Student: The target is the late competence development protein ComFB from Bacillota: MKKDELKLKNYMEDVVALLLDELTRDRDVCKCELCRLDMMAIALNNLPPKYIVTRKGEVYAKTDLLSRQYRTDVIIQLLKAMEIVSKNPHHSIFED

The starting nanobody, numbered sequentially, is: QVQLVESGGGLVQTGDSLRLSCAASGRTFSESVMGWFRQAPGKERELVAAIFGSGGRTYYADFAKGRFTISRDNAKNMLYLRMSSLKPEDTAVYYCAAFGPPPRYSGYYDIDYWGQGTQVTVSS

Structure prediction before any mutation:
Amino acid sequence: MKKDELKLKNYMEDVVALLLDELTRDRDVCKCELCRLDMMAIALNNLPPKYIVTRKGEVYAKTDLLSRQYRTDVIIQLLKAMEIVSKNPHHSIFED
Amino acid sequence: QVQLVESGGGLVQTGDSLRLSCAASGRTFSESVMGWFRQAPGKERELVAAIFGSGGRTYYADFAKGRFTISRDNAKNMLYLRMSSLKPEDTAVYYCAAFGPPPRYSGYYDIDYWGQGTQVTVSS
Repeated sequence: MKKDELKLKNYMEDVVALLLDELTRDRDVCKCELCRLDMMAIALNNLPPKYIVTRKGEVYAKTDLLSRQYRTDVIIQLLKAMEIVSKNPHHSIFED
Repeated sequence: QVQLVESGGGLVQTGDSLRLSCAASGRTFSESVMGWFRQAPGKERELVAAIFGSGGRTYYADFAKGRFTISRDNAKNMLYLRMSSLKPEDTAVYYCAAFGPPPRYSGYYDIDYWGQGTQVTVSS
């Protein structure tokens, strides 16, 4: 009997998403899905990954601990990413 | 040589105001994100406020909103933090920072610059 599917996940994706939402709450920045993902991608490419093996459907149990440990480092990369995306947003590329 | 030098810290009382200055030398940062961070003993360094190169947009941490104002003078290569309604919880070393732009998708490495910090102590 198969109990759970295993998957590989970079926990930093969850930390970056959490902190980006915090940084962009009530701010005058583009919040469309493409701009959000662009900012996340830029930040993630400049942060060390934190890969773990999880089970499908498991809650992100360690995300809170990781966000506290890396909060300032992640915020710095997100501030840089927000500047880059704000200067040259890509959302017009995918709109029809 | 690039340097960031903070000044204006000191001992003040609850409710007082204080203005921190950061003099940048060795290059200009008018197109860079600059920011103020703080670190209290035994705590992680945290963002206080940031100012973006384009458009002069600002960001404030929740504890700073309504009390702190970040600004910059590009002609003098200066960054400022005006702090009002200071509380004992604001006691920390305050750091000026300037961030090099990362590449959008590549692993290009640019240097971030940090000042030495200035102590702000708020007594009750």

All structures and binding effects here are computed, not measured.

My first mutant is V33→P, in the binder's CDR1, where valine rests against target E83. I need something at least as good as the start. Does it clear that bar?

Tutor: No, it is predicted to fall far short, with no reliable bound arrangement. Proline may restrict the backbone in a way this particular design cannot accommodate.

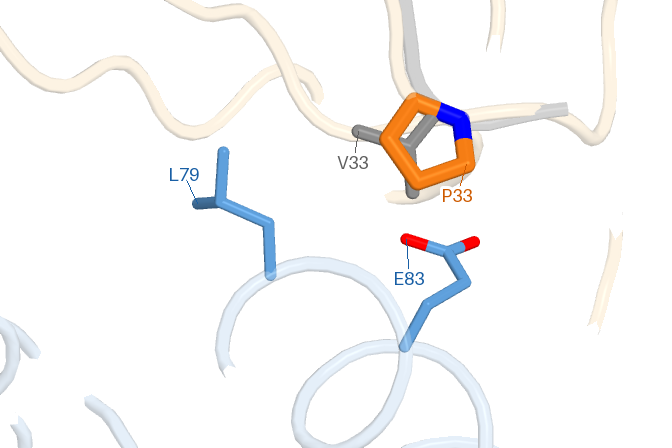
V33→P beside target L79 and E83, with the old side chain gray, the new one orange and target residues blue. Throughout, dashed lines are the polar contacts of just the one model drawn; only those that persist from model to model count as bonds in the text.

Student: F99 in CDR3 lies against target I76 and K80. Does F99→E strengthen binding?

Tutor: No, predicted binding gets much weaker, and no convincing complex forms. Despite the nearby lysine, a charged group probably suits the greasy surface of target I76 poorly.

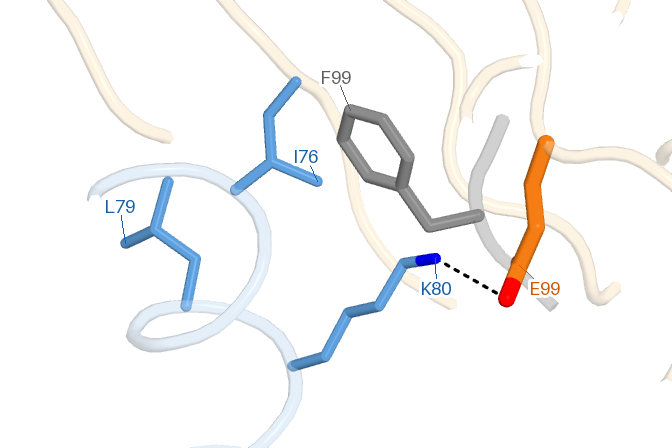
F99→E with target I76, L79 and K80.

Student: Next is E31→R + F52→W + Y59→Q + P102→R. E31 forms a salt bridge with target K87, F52 covers target L79, M82 and E83, Y59 meets target L23, and P102 meets target K80 and I84. Does this improve binding?

Tutor: No, modelled binding is far worse, and the binder's placement is uncertain. Charge reversal beside target K87 or crowding at binder position 52 could contribute, but neither is tested alone.

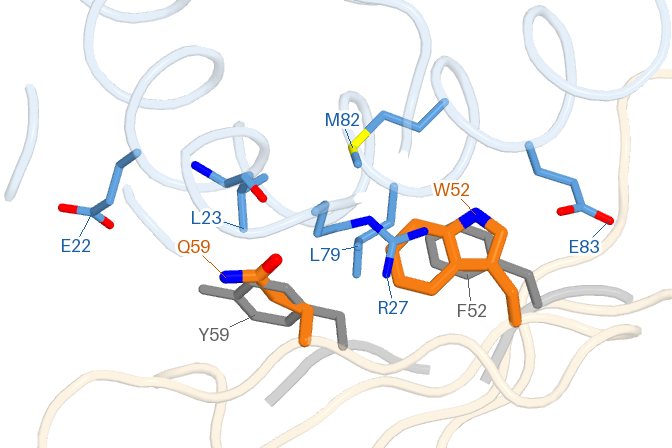
F52→W and Y59→Q with target L23, L79, M82 and E83.

Student: A50 in CDR2 touches target L79, and D112 in CDR3 pairs with target K80. Does E31→Y + A50→M + Y59→I + D112→W leave binding better or worse?

Tutor: Far worse in the prediction, with no trustworthy pose. Removing two salt-bridging acids while enlarging a small contact residue may spoil the fit.

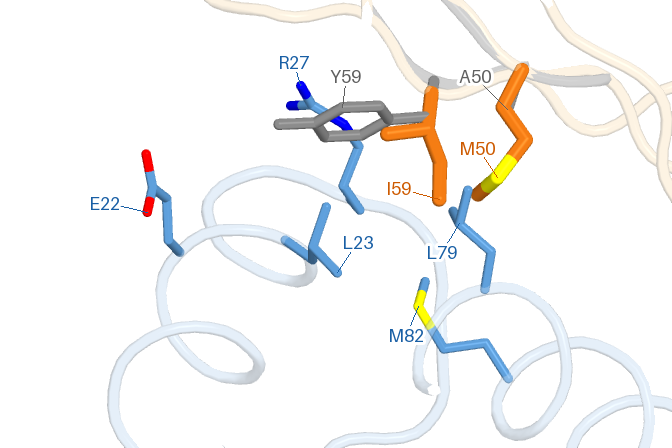
Y59→I and A50→M, overlaid on the earlier pose, near target L23, L79 and M82.

Student: I111 in CDR3 has no stable contact with the target. Is I111→K predicted to strengthen or weaken binding?

Tutor: To strengthen it, so this becomes the best design so far. The lysine finds no stable partner either, and binder R57 loses its packing against target D28. The contacts do not explain the gain.

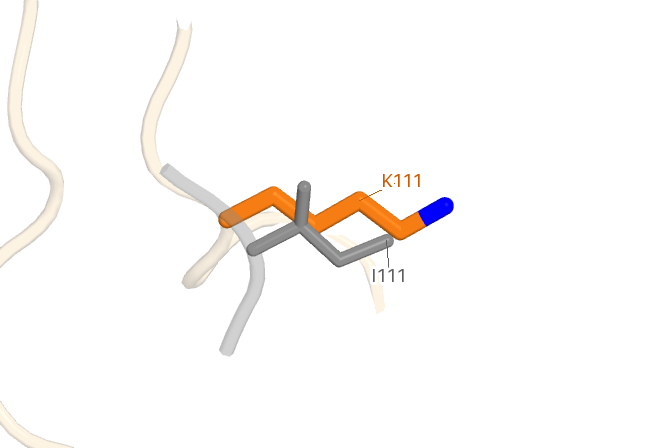
I111→K, with no target residue near enough to draw.

Student: With K111 kept, consider G53→K + R57→K + Y59→R + P102→E. G53 has a backbone hydrogen bond to target E83, R57 grazes target R27 and S86, Y59 meets target L23 and R27, and P102 meets target I84. Does this at least match the best design so far?

Tutor: No, it is expected to fall well short, and no dependable pose emerges. Putting charges against target L23 and I84, both hydrophobic, is one plausible cause.

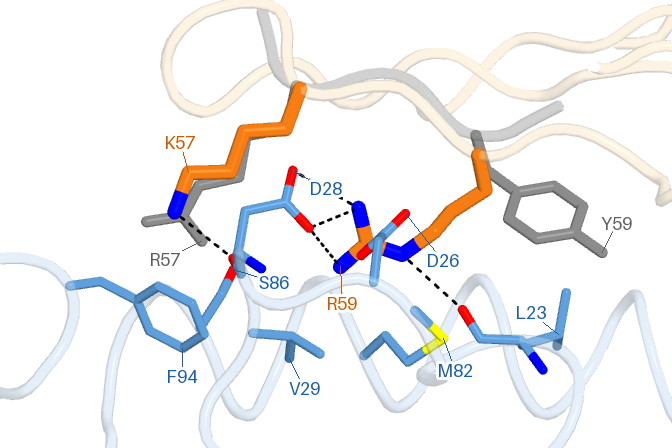
Y59→R and R57→K near target L23, D26, D28, M82 and S86.

Student: Does F52→D + P101→V + D112→N strengthen binding? P101 in CDR3 leans on target I84, while F52 and D112 have the same partners as before.

Tutor: No, computed binding is much weaker, without a credible complex. Aspartate at binder position 52 would uncover target L79 and M82 and might repel target E83, though the other replacements could matter too.

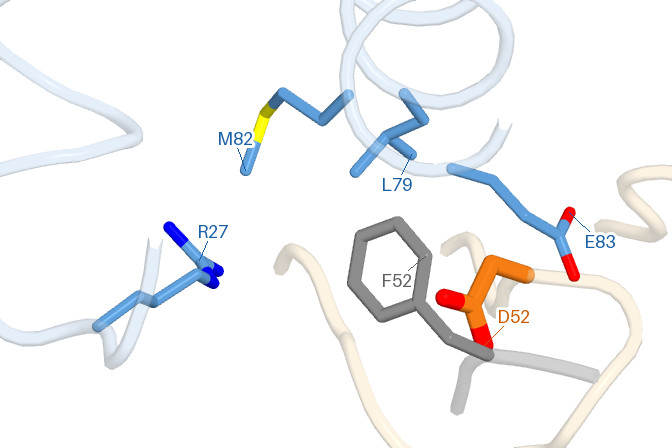
F52→D with target R27, L79, M82 and E83.

Student: In CDR3, G100 just brushes target K80, and P103 brushes target N46. Does F52→Y + R57→P + G100→I + P103→K improve binding?

Tutor: No, it makes predicted binding worse. Y52 keeps target M82 and E83 but loses L79, P57 and K103 have no lasting contacts, and I100 remains marginal. Binder Y105 gains target H90, yet binder L47 leaves target I75, and binder G53 and S54 lose their backbone hydrogen bonds to target E83. CDR2 may be sitting less snugly.

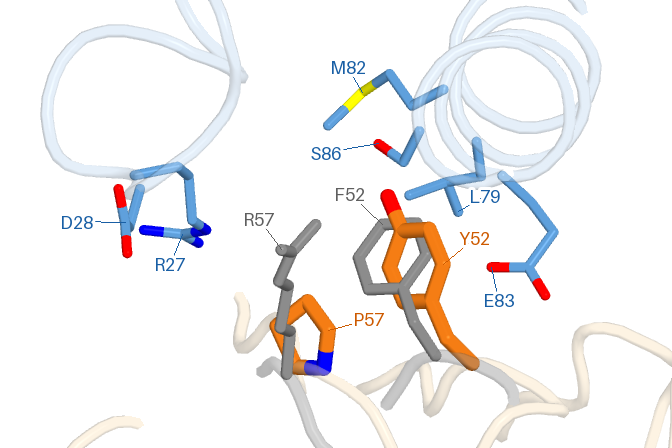
F52→Y and R57→P near target R27, L79, M82 and E83.

Student: S54 in CDR2 has a backbone hydrogen bond to target E83 and touches target K87. Tell me whether F52→T + S54→G + D112→E binds better or worse.

Tutor: Much worse, by prediction, and the binder cannot be placed with confidence. Threonine may be too small to replace the ring, and glycine may loosen the loop.

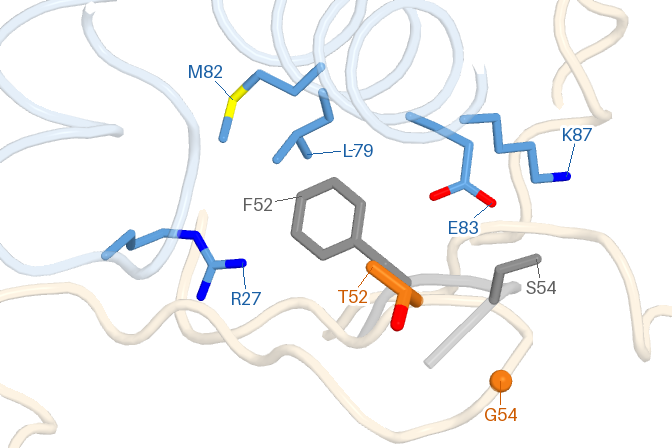
F52→T and S54→G, overlaid on the earlier pose, near target L79, M82, E83 and K87.

Student: Is R57→S + F99→L + D112→N predicted to strengthen or weaken binding? R57 skims target R27 and S86, F99 contacts target I76 and K80, and D112 makes its salt bridge to that lysine.

Tutor: To strengthen it, and all three join the best design so far. S57 hydrogen-bonds to target R27, L99 adds target L79 to the old contacts, and N112 holds target K80 through a hydrogen bond. Leucine may fit the helix better, and serine may relieve repulsion between arginines, but the credit cannot be divided.

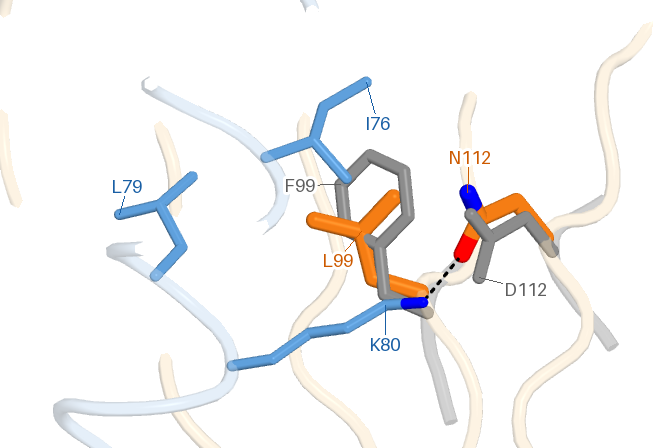
F99→L and D112→N with target I76, L79 and K80.

Student: V33 now sits against target L79 and E83. Is V33→R at least as good as the best design so far?

Tutor: No, the prediction puts it far below, with no settled pose. A long, charged side chain probably cannot fit this compact site, even with an acid nearby.

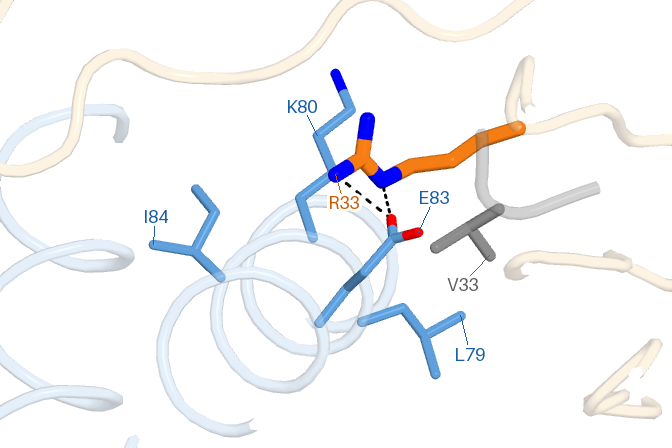
V33→R with target L79, K80, E83 and I84.

Student: Does V33→G + F52→M + S54→P + Y59→W strengthen binding? F52 now also reaches target R27, S54 lightly touches target E83 and K87, and Y59 rests on target L23.

Tutor: No, modelled binding drops sharply, leaving no reliable contacts to read. Reshaping so much of the surface facing target L79 and E83 likely disrupts packing.

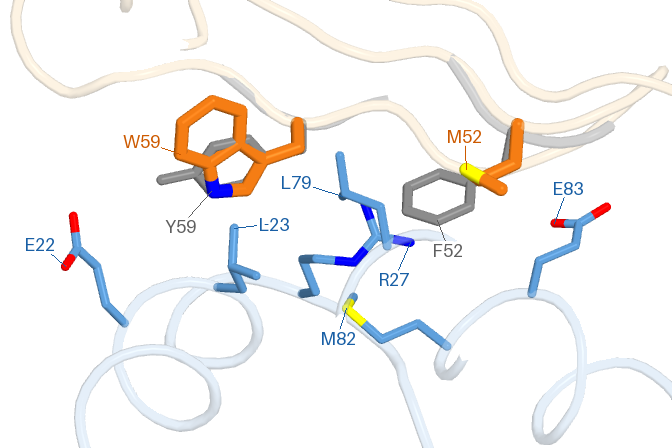
F52→M and Y59→W, overlaid on the earlier pose, near target L23, R27, L79, M82 and E83.

Student: G53 still bonds to target E83, G100 grazes target K80, and D110 in CDR3 forms a salt bridge with that lysine. Does G53→P + G100→P + D110→N improve binding?

Tutor: No, it is predicted to be roughly neutral and is not kept. P53 presses on target E83, P100 stays marginal, and N110 hydrogen-bonds to target Q77. Binder P101 gains target E83 and I84, and binder R104 pairs with target D38. Losing the D110 salt bridge and the contact between binder L99 and target L79 may offset these gains.

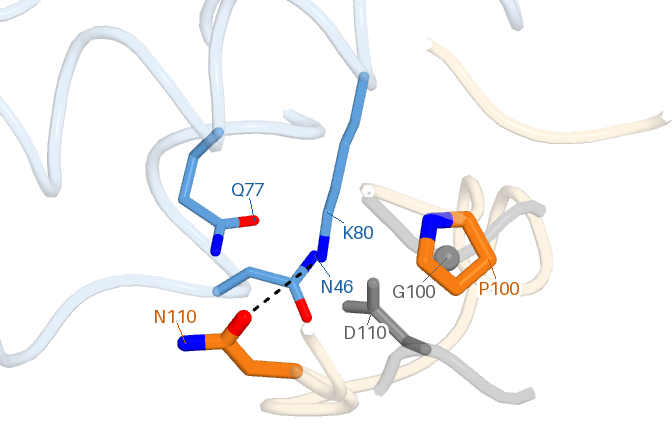
D110→N and G100→P near target N46, Q77 and K80, with the old binder overlaid on the new pose.

Student: T28 in CDR1 and G55 in CDR2 have no steady target partners, and G53 and G100 are as before. Does T28→I + G53→P + G55→S + G100→P leave binding better or worse?

Tutor: Better, according to the prediction, making this the best design so far. I28 and S55 find no steady partners either. The prolines sit as in the previous mutant, with the same gains at binder P101 and R104 and the same loss at L99. They may stiffen the loops usefully, but the advantage over that mutant could come from I28, S55 or retaining D110.

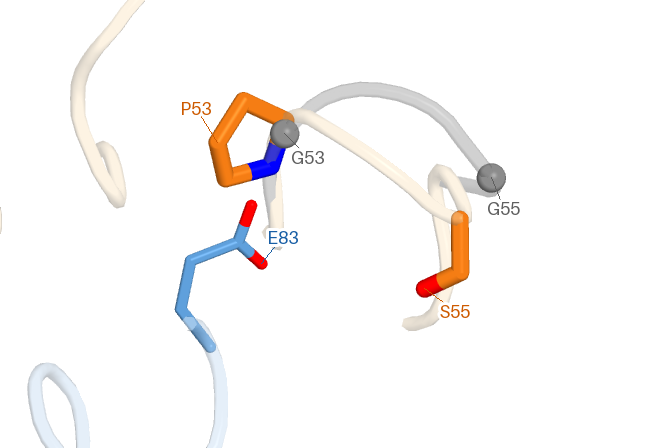
G53→P and G55→S beside target E83.

Student: R104 now pairs with target D38, lies against target I84 and H90, and bonds to the backbone of target N88. P100 and K111 skim target K80, and G107 skims target N45 and N46. Is P100→E + R104→M + G107→L + K111→Y, all in CDR3, predicted to strengthen or weaken binding?

Tutor: To weaken it. M104 touches target D38, I42, I84 and H90 but lacks arginine's polar bonds. E100 gains a backbone hydrogen bond to target K80, L107 meets target N45, Y111 stays marginal, and binder A50 loses target L79. The added contacts may not repay the lost salt bridge, though no replacement is isolated.

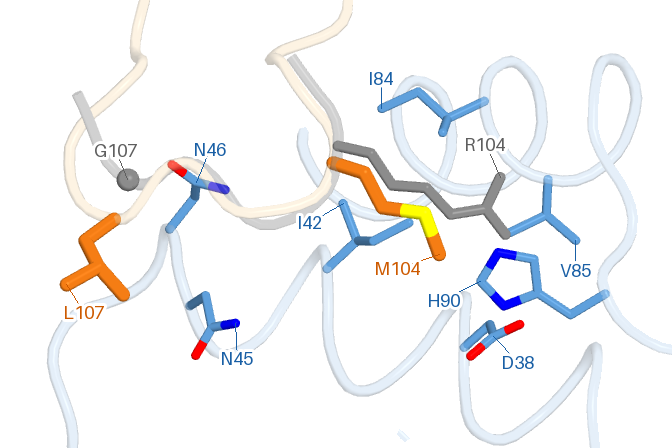
R104→M and G107→L near target D38, I42, N45, I84 and H90.

Student: N112 hydrogen-bonds to target K80. Does N112→K at least equal the best design so far?

Tutor: No, its predicted binding falls short. K112 lies against target I76 instead, although binder K111 gains a backbone hydrogen bond to target K80. Swapping a hydrogen-bond acceptor for a positive charge beside that target lysine is probably unfavorable.

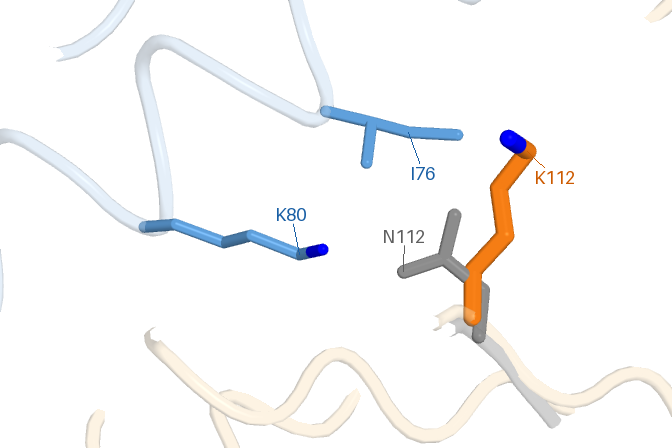
N112→K with target I76 and K80.

Student: V33 contacts target L79 and E83, while in CDR3, S106 brushes target N46 and D110 brushes target Q77. Does V33→P + S106→G + D110→N strengthen binding?

Tutor: No, computed binding stays about the same, so nothing is carried forward. P33 keeps only target E83, G106 has no stable contact, and N110 hydrogen-bonds to target N46, Q77 and K80. Binder P100 gains a backbone bond to target K80, while binder F52 and S54 each lose a contact with target E83, and Y105 leaves target H90. Since V33→P fares so badly in the starting design, its effect seems to depend on the surrounding sequence.

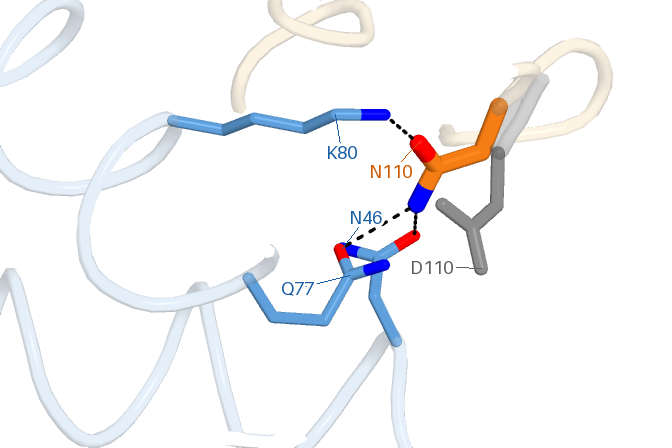
D110→N from the combined mutant, with target N46, Q77 and K80.

Student: F52 covers target R27, L79, M82 and E83, S57 bonds to target R27, Y59 meets target L23, and Y105 meets target H90. Does F52→Y + S57→T + Y59→F + Y105→R improve binding?

Tutor: No, modelled binding is worse. Y52 bonds to the backbone of target L79 but packs only against M82 and E83. F59 shifts to target R27, L79 and M82, while T57 and R105 lose their partners. Binder P100 gains its backbone bond, but V33 loses target L79 and S54 loses both bonds to target E83. As in the earlier Y52 mutant, the extra hydroxyl may displace CDR2.

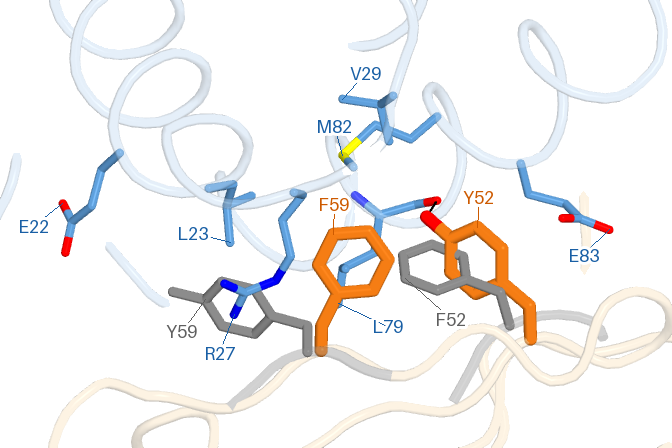
F52→Y and Y59→F near target L23, R27, L79, M82 and E83.

Student: D110 only just reaches target Q77. Does D110→N alone leave binding better or worse?

Tutor: Neither; predicted binding looks about equal. N110 stays peripheral, binder P100 gains a backbone bond to target K80, and binder Y105 leaves target H90. The negative charge seems dispensable here.

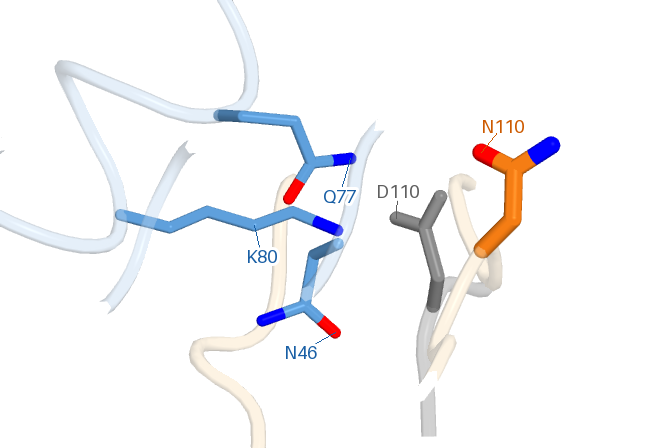
D110→N alone, with target N46, Q77 and K80.

Student: Which design is best overall?

Tutor: The one carrying T28→I + G53→P + G55→S + R57→S + F99→L + G100→P + I111→K + D112→N. It is predicted to bind far better than the start, with moderate confidence in its interface. Its sequence is: QVQLVESGGGLVQTGDSLRLSCAASGRIFSESVMGWFRQAPGKERELVAAIFPSSGSTYYADFAKGRFTISRDNAKNMLYLRMSSLKPEDTAVYYCAALPPPPRYSGYYDKNYWGQGTQVTVSS

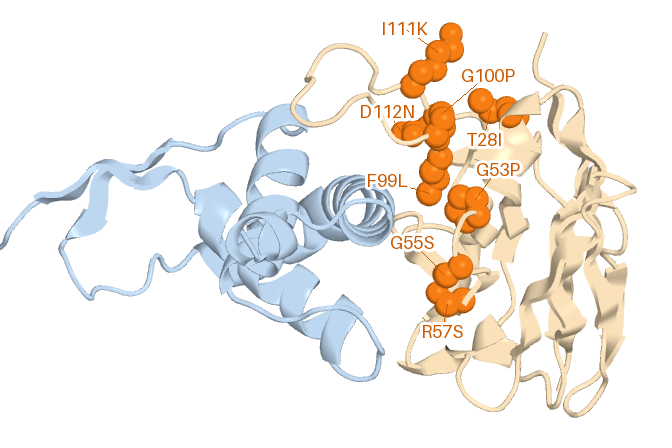
The final complex, with the target pale blue, the binder pale orange and side chains that differ from the start as orange spheres.

Student: What does this target want from a binder?

Tutor: The predictions favor hydrophobic cover along the target helix bearing I75, I76, L79, M82 and I84. The binder supplies it through framework F37, L47 and W114, compact V33 and A50, and F52, L99, P101 and P102, with Y59 covering target L23.

Around that core, they favor matched polar partners: binder S54 for target E83, S57 for target R27, R104 for target D38, and an acceptor such as N112 for target K80. Prolines fit at binder positions 53 and 100, and K111 helps for reasons the contacts leave open.

They argue against glutamate at binder position 99, arginine at 33 and lysine at 112. Every mutant altering F52 or Y59 also fares worse, so both are best retained, although neither is ever changed alone.